A tryptophan on a β-strand, with a leucine and a phenylalanine on other strands and charged loops around them, marked this site on an acyltransferase from Pseudomonadota. A 66-residue minibinder faced it.

Target sequence: MRVGAGSRILRPWCLSVGQRSQLEHNVFIKITDDKAQLAMGKYVFIGCVSEFDVASRVSIGSNVLIAPGCFITDHSHRHLAGSFIASQGCENSPVRIGDDVWLGAHSIVLTGVSIGSGAIIGANSVVTCNVMSMTIVAGSPARVVGART

Starting binder: DDEESVRRMFRFIRRYPELFFGVDGDGYYRFRPSRELIDFLIDMAEDFGDDDALDFLRFYRRFVDD

Backbone model:
């Protein structure tokens, strides 16, 4: 795997990467627990200054293009008040990104999100909910704006 | 499977480059693709023999430097 200058990988033993995948410069892969895992397939490009914050599990398929400045996290920043959130349990939820996904520049993927294969995430989007396969979403928060054909 | 997925990605990049490059509502780019990204895409297009993608990417490559 090619790794661009200034890129950092914390706990690299928790990272698996397929053939022909590449990190551009200044990518930060922050795996914060020895039991956590980041897995990515073949032909994955991670654009510069993108960051992964992995406390549980992030999985990425093959043929995935992550543009510069993206942020992917599998843990929650907040405890919403009330017993409903506490009774629902865990703040760390796996993030899954399928095959043939394009994540546009400066997009954010939050905990527990699944992005289906063939999905396109427009630049500057905040993905808070699952994205169906072969759809195009954009915005903050991301909403469906089309289908891939 | 991999071949078809790669061809679909390149077709989409050619049709809707603004989703990849991040053009805002005033026409300013949020970022420009790096040489490294374009070279990665060219290598992929060569691996899968996508001549239409190669023509587009090599033309675009001329404007990415500096």
């Amino acid at each position: 795997m090619r790794v661009g200058a200034g890129s950092r990988i914390l706990r690299p033993w928790c990272l698996s990467v397929g053939q022909r995948s590449q990190l551009e410069h200044n990518v930060f892969i922050k795996i914060t627990d020895d039991k956590a895992q980041l897995a990515m397939g073949k032909y994955v490009f991670i654009g510069c200054v993108s960051e992964f914050d992995v406390a549980s599990r992030v999985s990425i398929g093959s043929n995935v293009l992550i543009a510069p400045g993206c942020f992917i996290t599998d843990h929650s920043h907040r405890h919403l008040a009330g017993s409903f959130i506490a009774s629902q349990g865990c703040e760390n939820s796996p993030v899954r990104i399928g095959d043939d996904v394009w994540l546009g520049a400066h997009s954010i993927v939050l905990t527990g999100v699944s992005i289906g294969s063939g999905a396109i995430i427009g630049a500057n989007s905040v993905v808070t909910c699952n994205v169906m396969s072969m759809t195009i979403v954009a915005g903050s928060p991301a909403r469906v704006v089309g289908a891939r054909t | 499977d991999d071949e078809e997925s790669v061809r679909r990605m390149f077709r989409f990049i050619r049709r809707y480059p603004e989703l990849f490059f991040g053009v805002d509502g005033d026409g300013y780019y949020r970022f420009r693709p790096s040489r490294e990204l374009i070279d990665f895409l060219i290598d992929m297009a060569e691996d899968f023999g996508d001549d239409d993608a190669l023509d587009f990417l090599r033309f675009y490559r001329r404007f990415v430097d500096d």

The structures and changes in binding described here were all predicted by computation, and none was measured. Each mutant of the binder was made from the incumbent, the best design up to that point, and compared with it.

## Mutant 1

With phenylalanine 20 to isoleucine, phenylalanine 40 to tyrosine and methionine 44 to phenylalanine, predicted affinity fell. Binder Phe20 had rested on the target's Leu65 and Trp102, Phe40 on its Gln22, Tyr43, Val44 and Phe45, and Met44 on its Tyr43. No reliable complex emerged, but losing one ring and enlarging two packed side chains may have spoiled the fit.

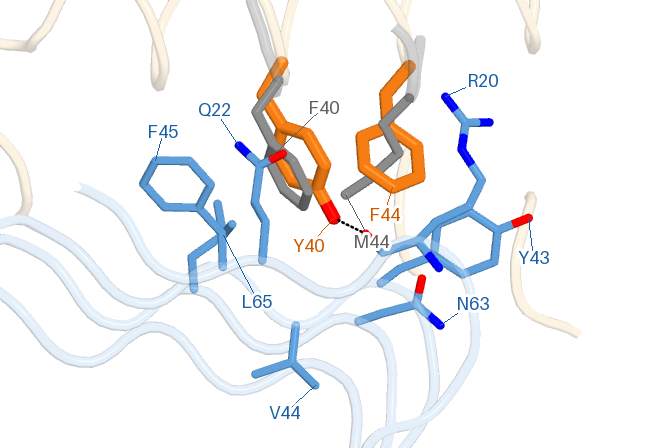
Phenylalanine 40 to tyrosine and methionine 44 to phenylalanine near target Tyr43 and Phe45, with old side chains gray, new ones orange and target residues blue. These views use one predicted model apiece and draw its polar contacts as dashes; some don't hold up in repeat predictions, and the text doesn't count them.

## Mutant 2

Leucine 19 to threonine, phenylalanine 20 to lysine and phenylalanine 48 to leucine gave a binder predicted to bind more weakly. Its placement was uncertain. The mutations removed rings that had met the target's Leu65, Trp102 and Tyr43, and a charged lysine was probably a poor partner for nonpolar surface.

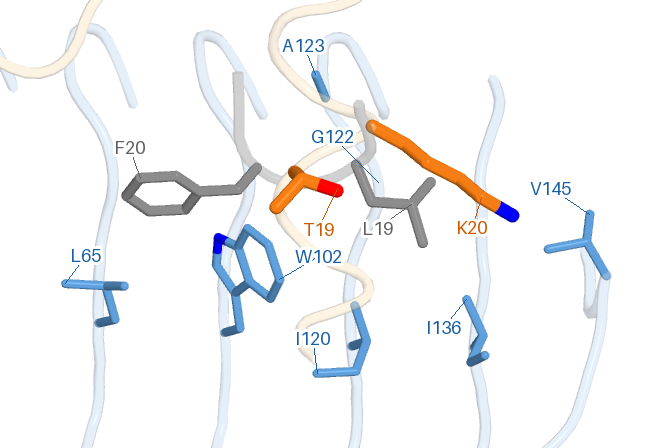
Phenylalanine 20 to lysine and leucine 19 to threonine, overlaid on the earlier pose near target Leu65, Trp102 and Ile120.

## Mutant 3

Predicted affinity dropped with serine 5 to glutamate, phenylalanine 20 to tyrosine and phenylalanine 31 to tyrosine. Binder Ser5 had lain against the target's Asp100, which could repel a glutamate, and Phe31 against its Ala67, Pro68 and Ala105. Without a dependable model, neither added hydroxyl could be judged.

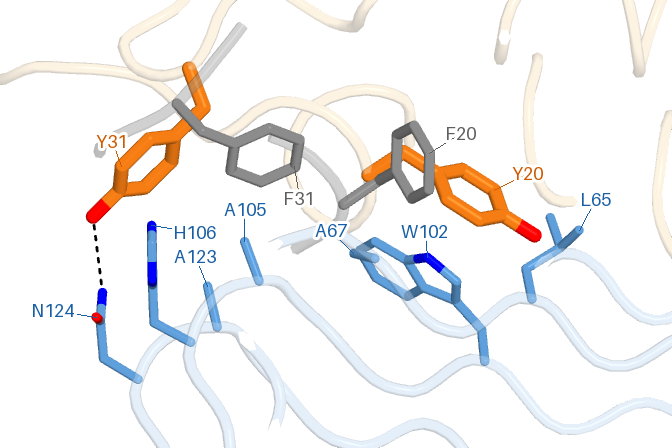
Phenylalanines 31 and 20 to tyrosine, near target Leu65, Ala67, Trp102 and Ala105.

## Mutant 4

The mutant combining serine 5 to valine, methionine 9 to arginine and phenylalanine 10 to leucine was predicted to bind more weakly. It found no convincing pose. Binder Met9 had touched the target's Asn63 and Leu65, where arginine may have been too polar. Phe10 had no lasting target contact, though it might have supported the binder's fold.

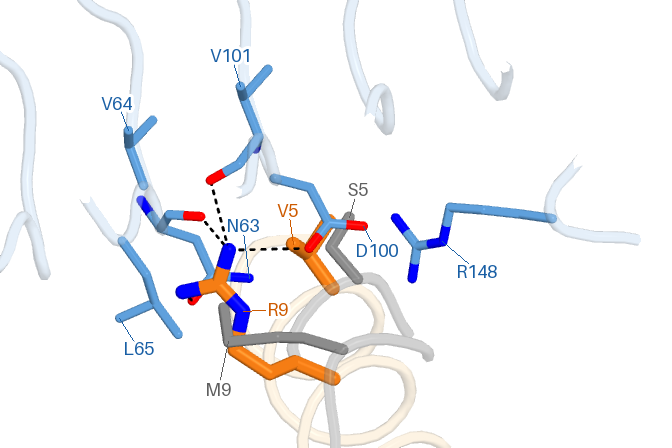
Methionine 9 to arginine and serine 5 to valine, near target Asn63, Leu65 and Asp100.

## Mutant 5

Arginine 11 to lysine, leucine 19 to asparagine and phenylalanine 40 to isoleucine lowered predicted affinity. Binder Leu19 had only grazed the target around Trp102 and Ile120, and Arg11 had no regular partner. The arrangement became uncertain, perhaps because isoleucine could not cover the patch beneath the binder's Phe40.

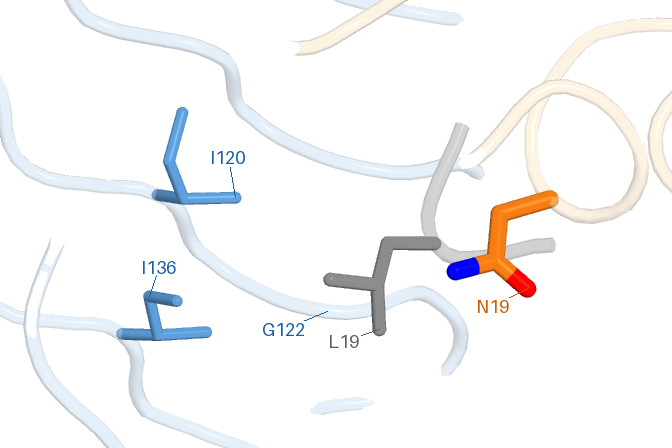
Leucine 19 to asparagine, superposed on the earlier pose beside target Ile120, Gly122 and Ile136.

## Mutant 6

After valine 6 to alanine and phenylalanine 40 to histidine, the binder was predicted to bind more weakly. Alanine offered less surface to the target's Asn63, and histidine put a smaller, polar ring by its Tyr43 and Phae45-bearing strand. Either might have loosened the packing, but no trustworthy pose was available to show it.

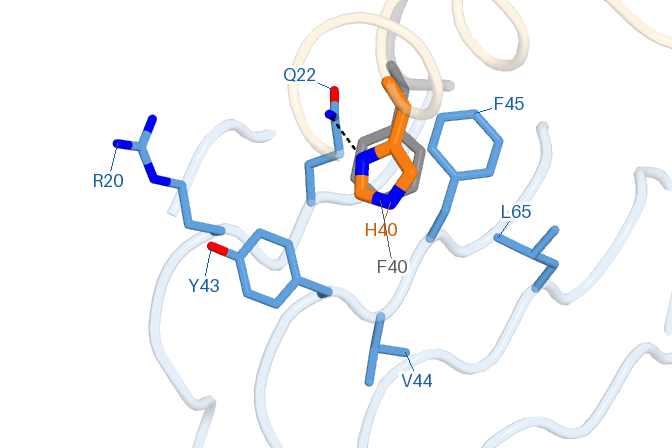
Phenylalanine 40 to histidine, near target Gln22, Tyr43, Val44 and Phe45.

## Mutant 7

Leucine 37 to tyrosine came with leucine 41 to isoleucine, and predicted affinity fell. These third-helix leucines had met the target's Phe45 and Leu65, respectively. A buried hydroxyl or a branch near the helical backbone could have been costly, though the complex was too uncertain to tell. The starting design remained the incumbent.

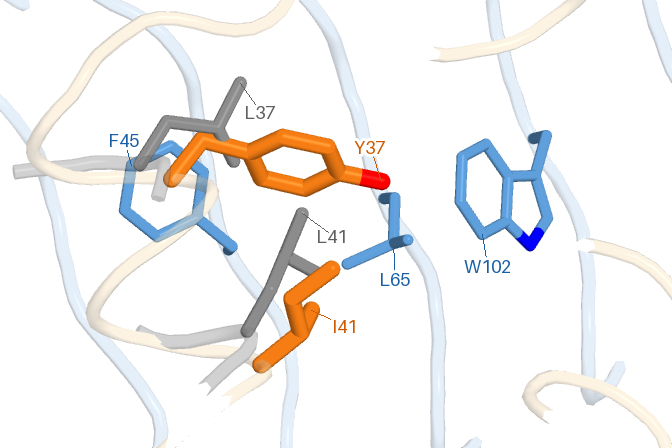
Leucine 37 to tyrosine and leucine 41 to isoleucine, near target Phe45, Leu65 and Trp102.

## Mutant 8

With aspartate 2 to glutamate, phenylalanine 20 to tyrosine and glutamate 36 to tyrosine, predicted affinity rose. Binder Glu36 had sat close to the target's Glu24, whereas Tyr36 packed against both Glu24 and Phe45. Trading repulsion for packing was a plausible source of the gain.

Binder Glu2 kept the salt bridge to target Lys42, and Tyr20 stayed on target Leu65 and Trp102, suggesting that this tyrosine had not by itself undone mutant 3. The binder's Leu19 backbone gained a hydrogen bond to Trp102, while its Phe12 left that ring. All three mutations were carried forward.

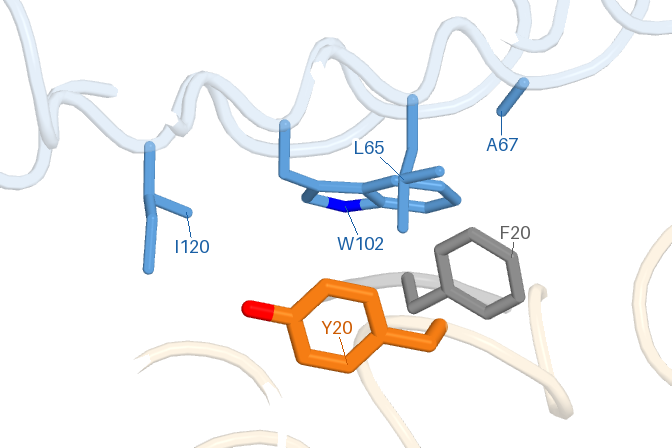
Phenylalanine 20 to tyrosine, beside target Leu65 and Trp102.

## Mutant 9

Leucine 19 to isoleucine, leucine 37 to phenylalanine and aspartate 43 to glutamate produced a binder predicted to bind far more tightly. Where binder Leu37 had packed on target Phe45 alone, Phe37 also reached Leu65 and Trp102. Binder Asp43 had lacked a steady partner, but the longer Glu43 formed salt bridges with target Arg2 and Arg20. Binder Ile19 packed against Trp102 in place of the backbone hydrogen bond. Broader nonpolar contact and paired charges probably both helped, and this mutant became the incumbent.

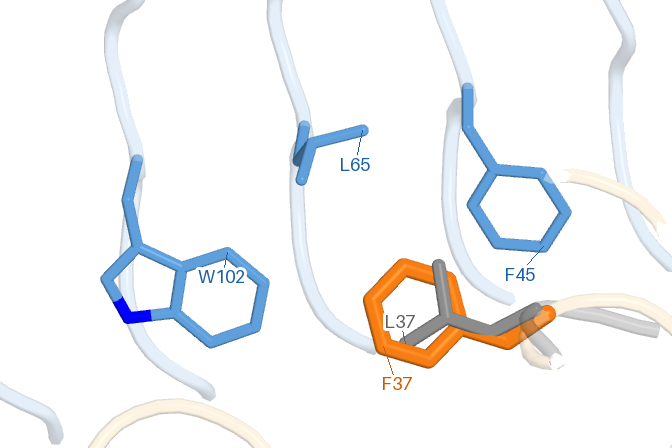
Leucine 37 to phenylalanine, among target Phe45, Leu65 and Trp102.

## Mutant 10

Predicted affinity fell steeply with tyrosine 36 to phenylalanine and phenylalanine 40 to valine. In the incumbent, Tyr36 hydrogen-bonded to target His25, and Phe40 stretched from target Gln22 to Leu65. No credible pose survived, possibly because the first mutation removed a hydroxyl and the second much of the packing surface.

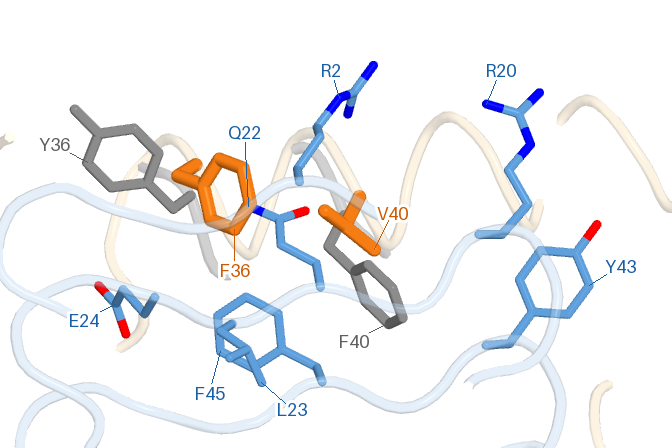
Phenylalanine 40 to valine and tyrosine 36 to phenylalanine, placed on the earlier pose near target Gln22, Glu24, Tyr43 and Phe45.

## Mutant 11

A binder carrying isoleucine 13 to valine, isoleucine 19 to valine and phenylalanine 40 to tyrosine was predicted to bind much more weakly. Its position was unresolved. Binder Ile13 had merely brushed target Leu65, but shortening Ile19 may have weakened packing on target Trp102. As in mutant 1, the binder's position 40 may have had no room for a hydroxyl.

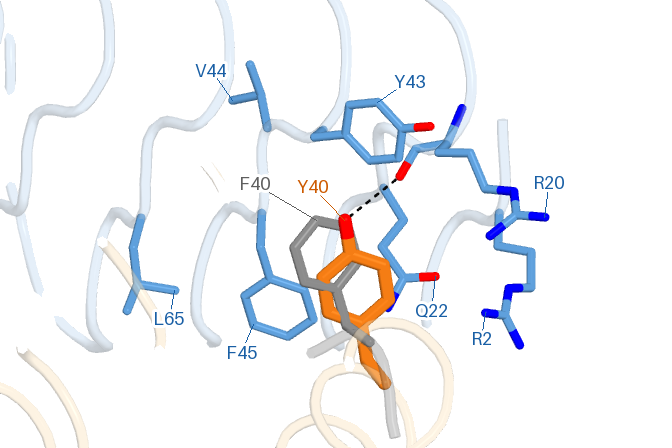
Phenylalanine 40 to tyrosine, near target Gln22, Tyr43, Phe45 and Leu65.

## Mutant 12

Valine 6 to glutamine, aspartate 47 to glutamate and phenylalanine 48 to tyrosine brought a large fall in predicted affinity. Binder Val6 had hardly met the target. Its Asp47, however, had paired with target Arg20 and hydrogen-bonded to target Tyr43, on which binder Phe48 also rested. No firm model resulted, but a longer acid or an added hydroxyl could have upset this cluster.

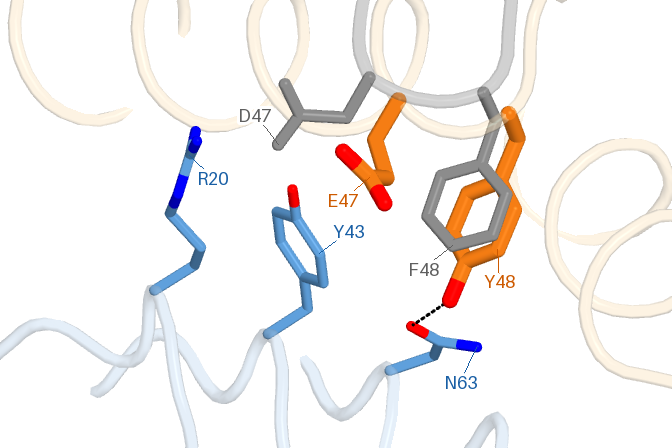
Aspartate 47 to glutamate and phenylalanine 48 to tyrosine, near target Arg20 and Tyr43.

## Mutant 13

With serine 5 to threonine and tyrosine 16 to histidine, the binder was predicted to bind more tightly. Its Ser5 had only skimmed target Asn63 and Asp100, while Thr5 packed against Asp100. Threonine may have suited this spot by adding bulk while keeping a hydroxyl, unlike the earlier valine and glutamate. Binder position 16 held no steady target contact before or after, but neighbouring Arg15 gained a hydrogen bond to the backbone of target Thr149. Both mutations were kept.

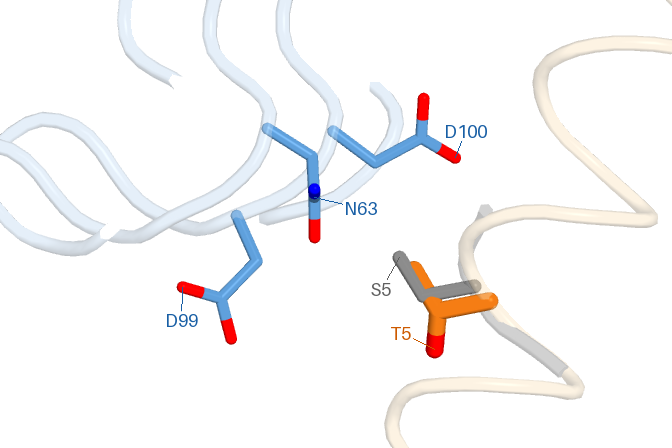
Serine 5 to threonine, near target Asn63 and Asp100.

## Mutant 14

Isoleucine 13 to methionine, arginine 15 to glutamate and arginine 30 to valine left predicted affinity about the same. Binder position 13 still grazed target Leu65, and position 30 still lacked a stable partner. The hydrogen bond to target Thr149 disappeared, while binder Ile19 gained packing on target Ile120. These changes may have been minor or may have cancelled. The incumbent stayed.

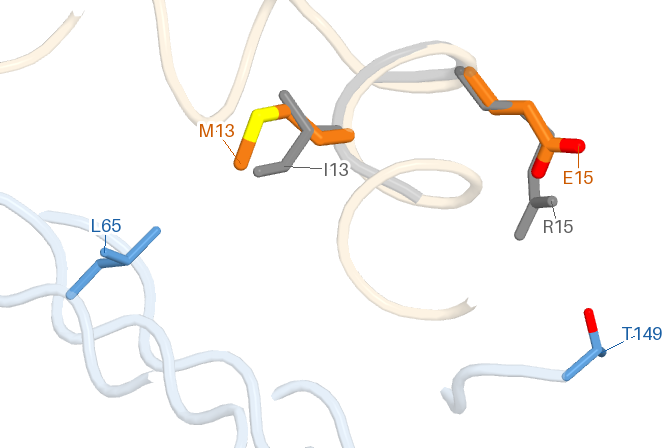
Isoleucine 13 to methionine and arginine 15 to glutamate, near target Leu65 and Thr149.

## Mutant 15

After aspartate 1 to serine and arginine 7 to asparagine, predicted affinity fell sharply. Neither position had a persistent target contact in either design, so direct contacts did not explain it. The binder nevertheless shifted: its first helix lost contacts with target Lys42 and Asp100 and gained others with Asn63 and Trp102.

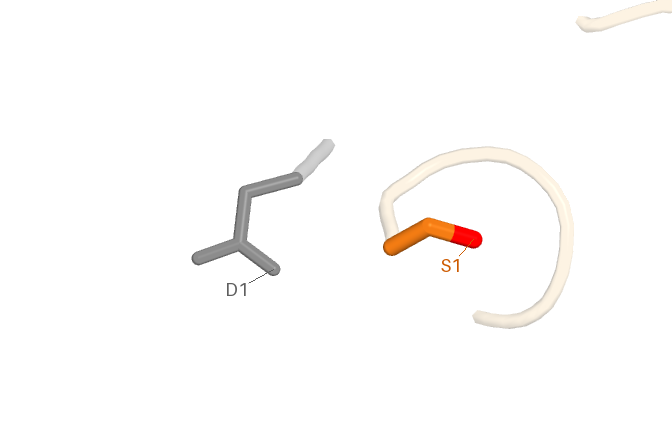
Aspartate 1 to serine, with the old binder laid onto the new pose and no target residue near enough to draw.

## Mutant 16

Tyrosine 20 to phenylalanine and leucine's return at position 37, phenylalanine 37 to leucine, gave a binder predicted to bind far more weakly. Binder Phe20 kept target Trp102 but lost Leu65, and binder Leu37 retained only target Phe45. New first-helix contacts with target Asp100 and Trp102 evidently did not compensate. The two larger side chains seemed to have tied the nonpolar patch together, though their shares could not be separated.

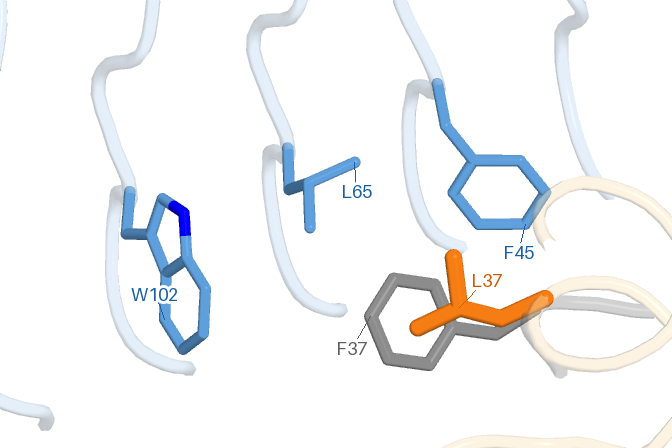
Phenylalanine 37 to leucine, near target Phe45, Leu65 and Trp102.

## What the predictions favored

The best design was mutant 13, which also carried the mutations of mutants 8 and 9. It was predicted to bind far more tightly than the starting binder, with a confidently modelled interface.

Final binder: DEEETVRRMFRFIRRHPEIYFGVDGDGYYRFRPSRYFIDFLIEMAEDFGDDDALDFLRFYRRFVDD

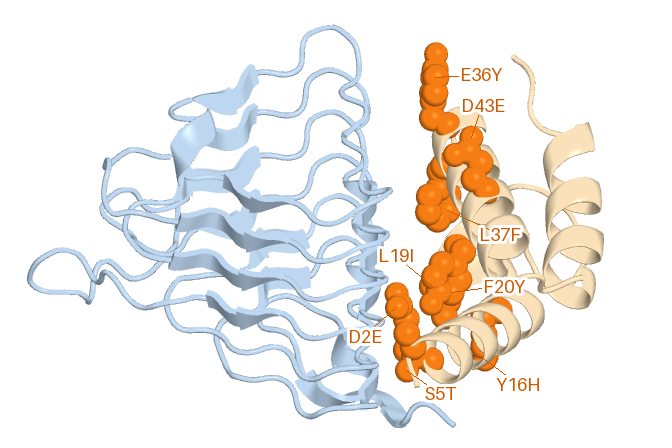
The final complex, with the target pale blue, the binder pale orange and side chains that differ from the start as orange spheres.

The predictions favored broad aromatic coverage of the target's Phe45, Leu65 and Trp102, supplied by binder Tyr20, Phe37 and Phe40, with Ile19 alongside. Every mutant that replaced Phe40 fared worse, though each carried other mutations too. Around this core they favored matched polar groups on the binder: Glu43 and Asp47 facing the target's arginines, Glu2 facing its Lys42, Tyr36 beside its Glu24 and His25, and Thr5 against its Asp100.

Since mutations always came in groups, these preferences remained inferences. On that footing, the predictions argued against acids facing the target's Glu24 or Asp100, against smaller or charged side chains on its nonpolar patch, and against assuming that binder residues without target contacts could be changed freely.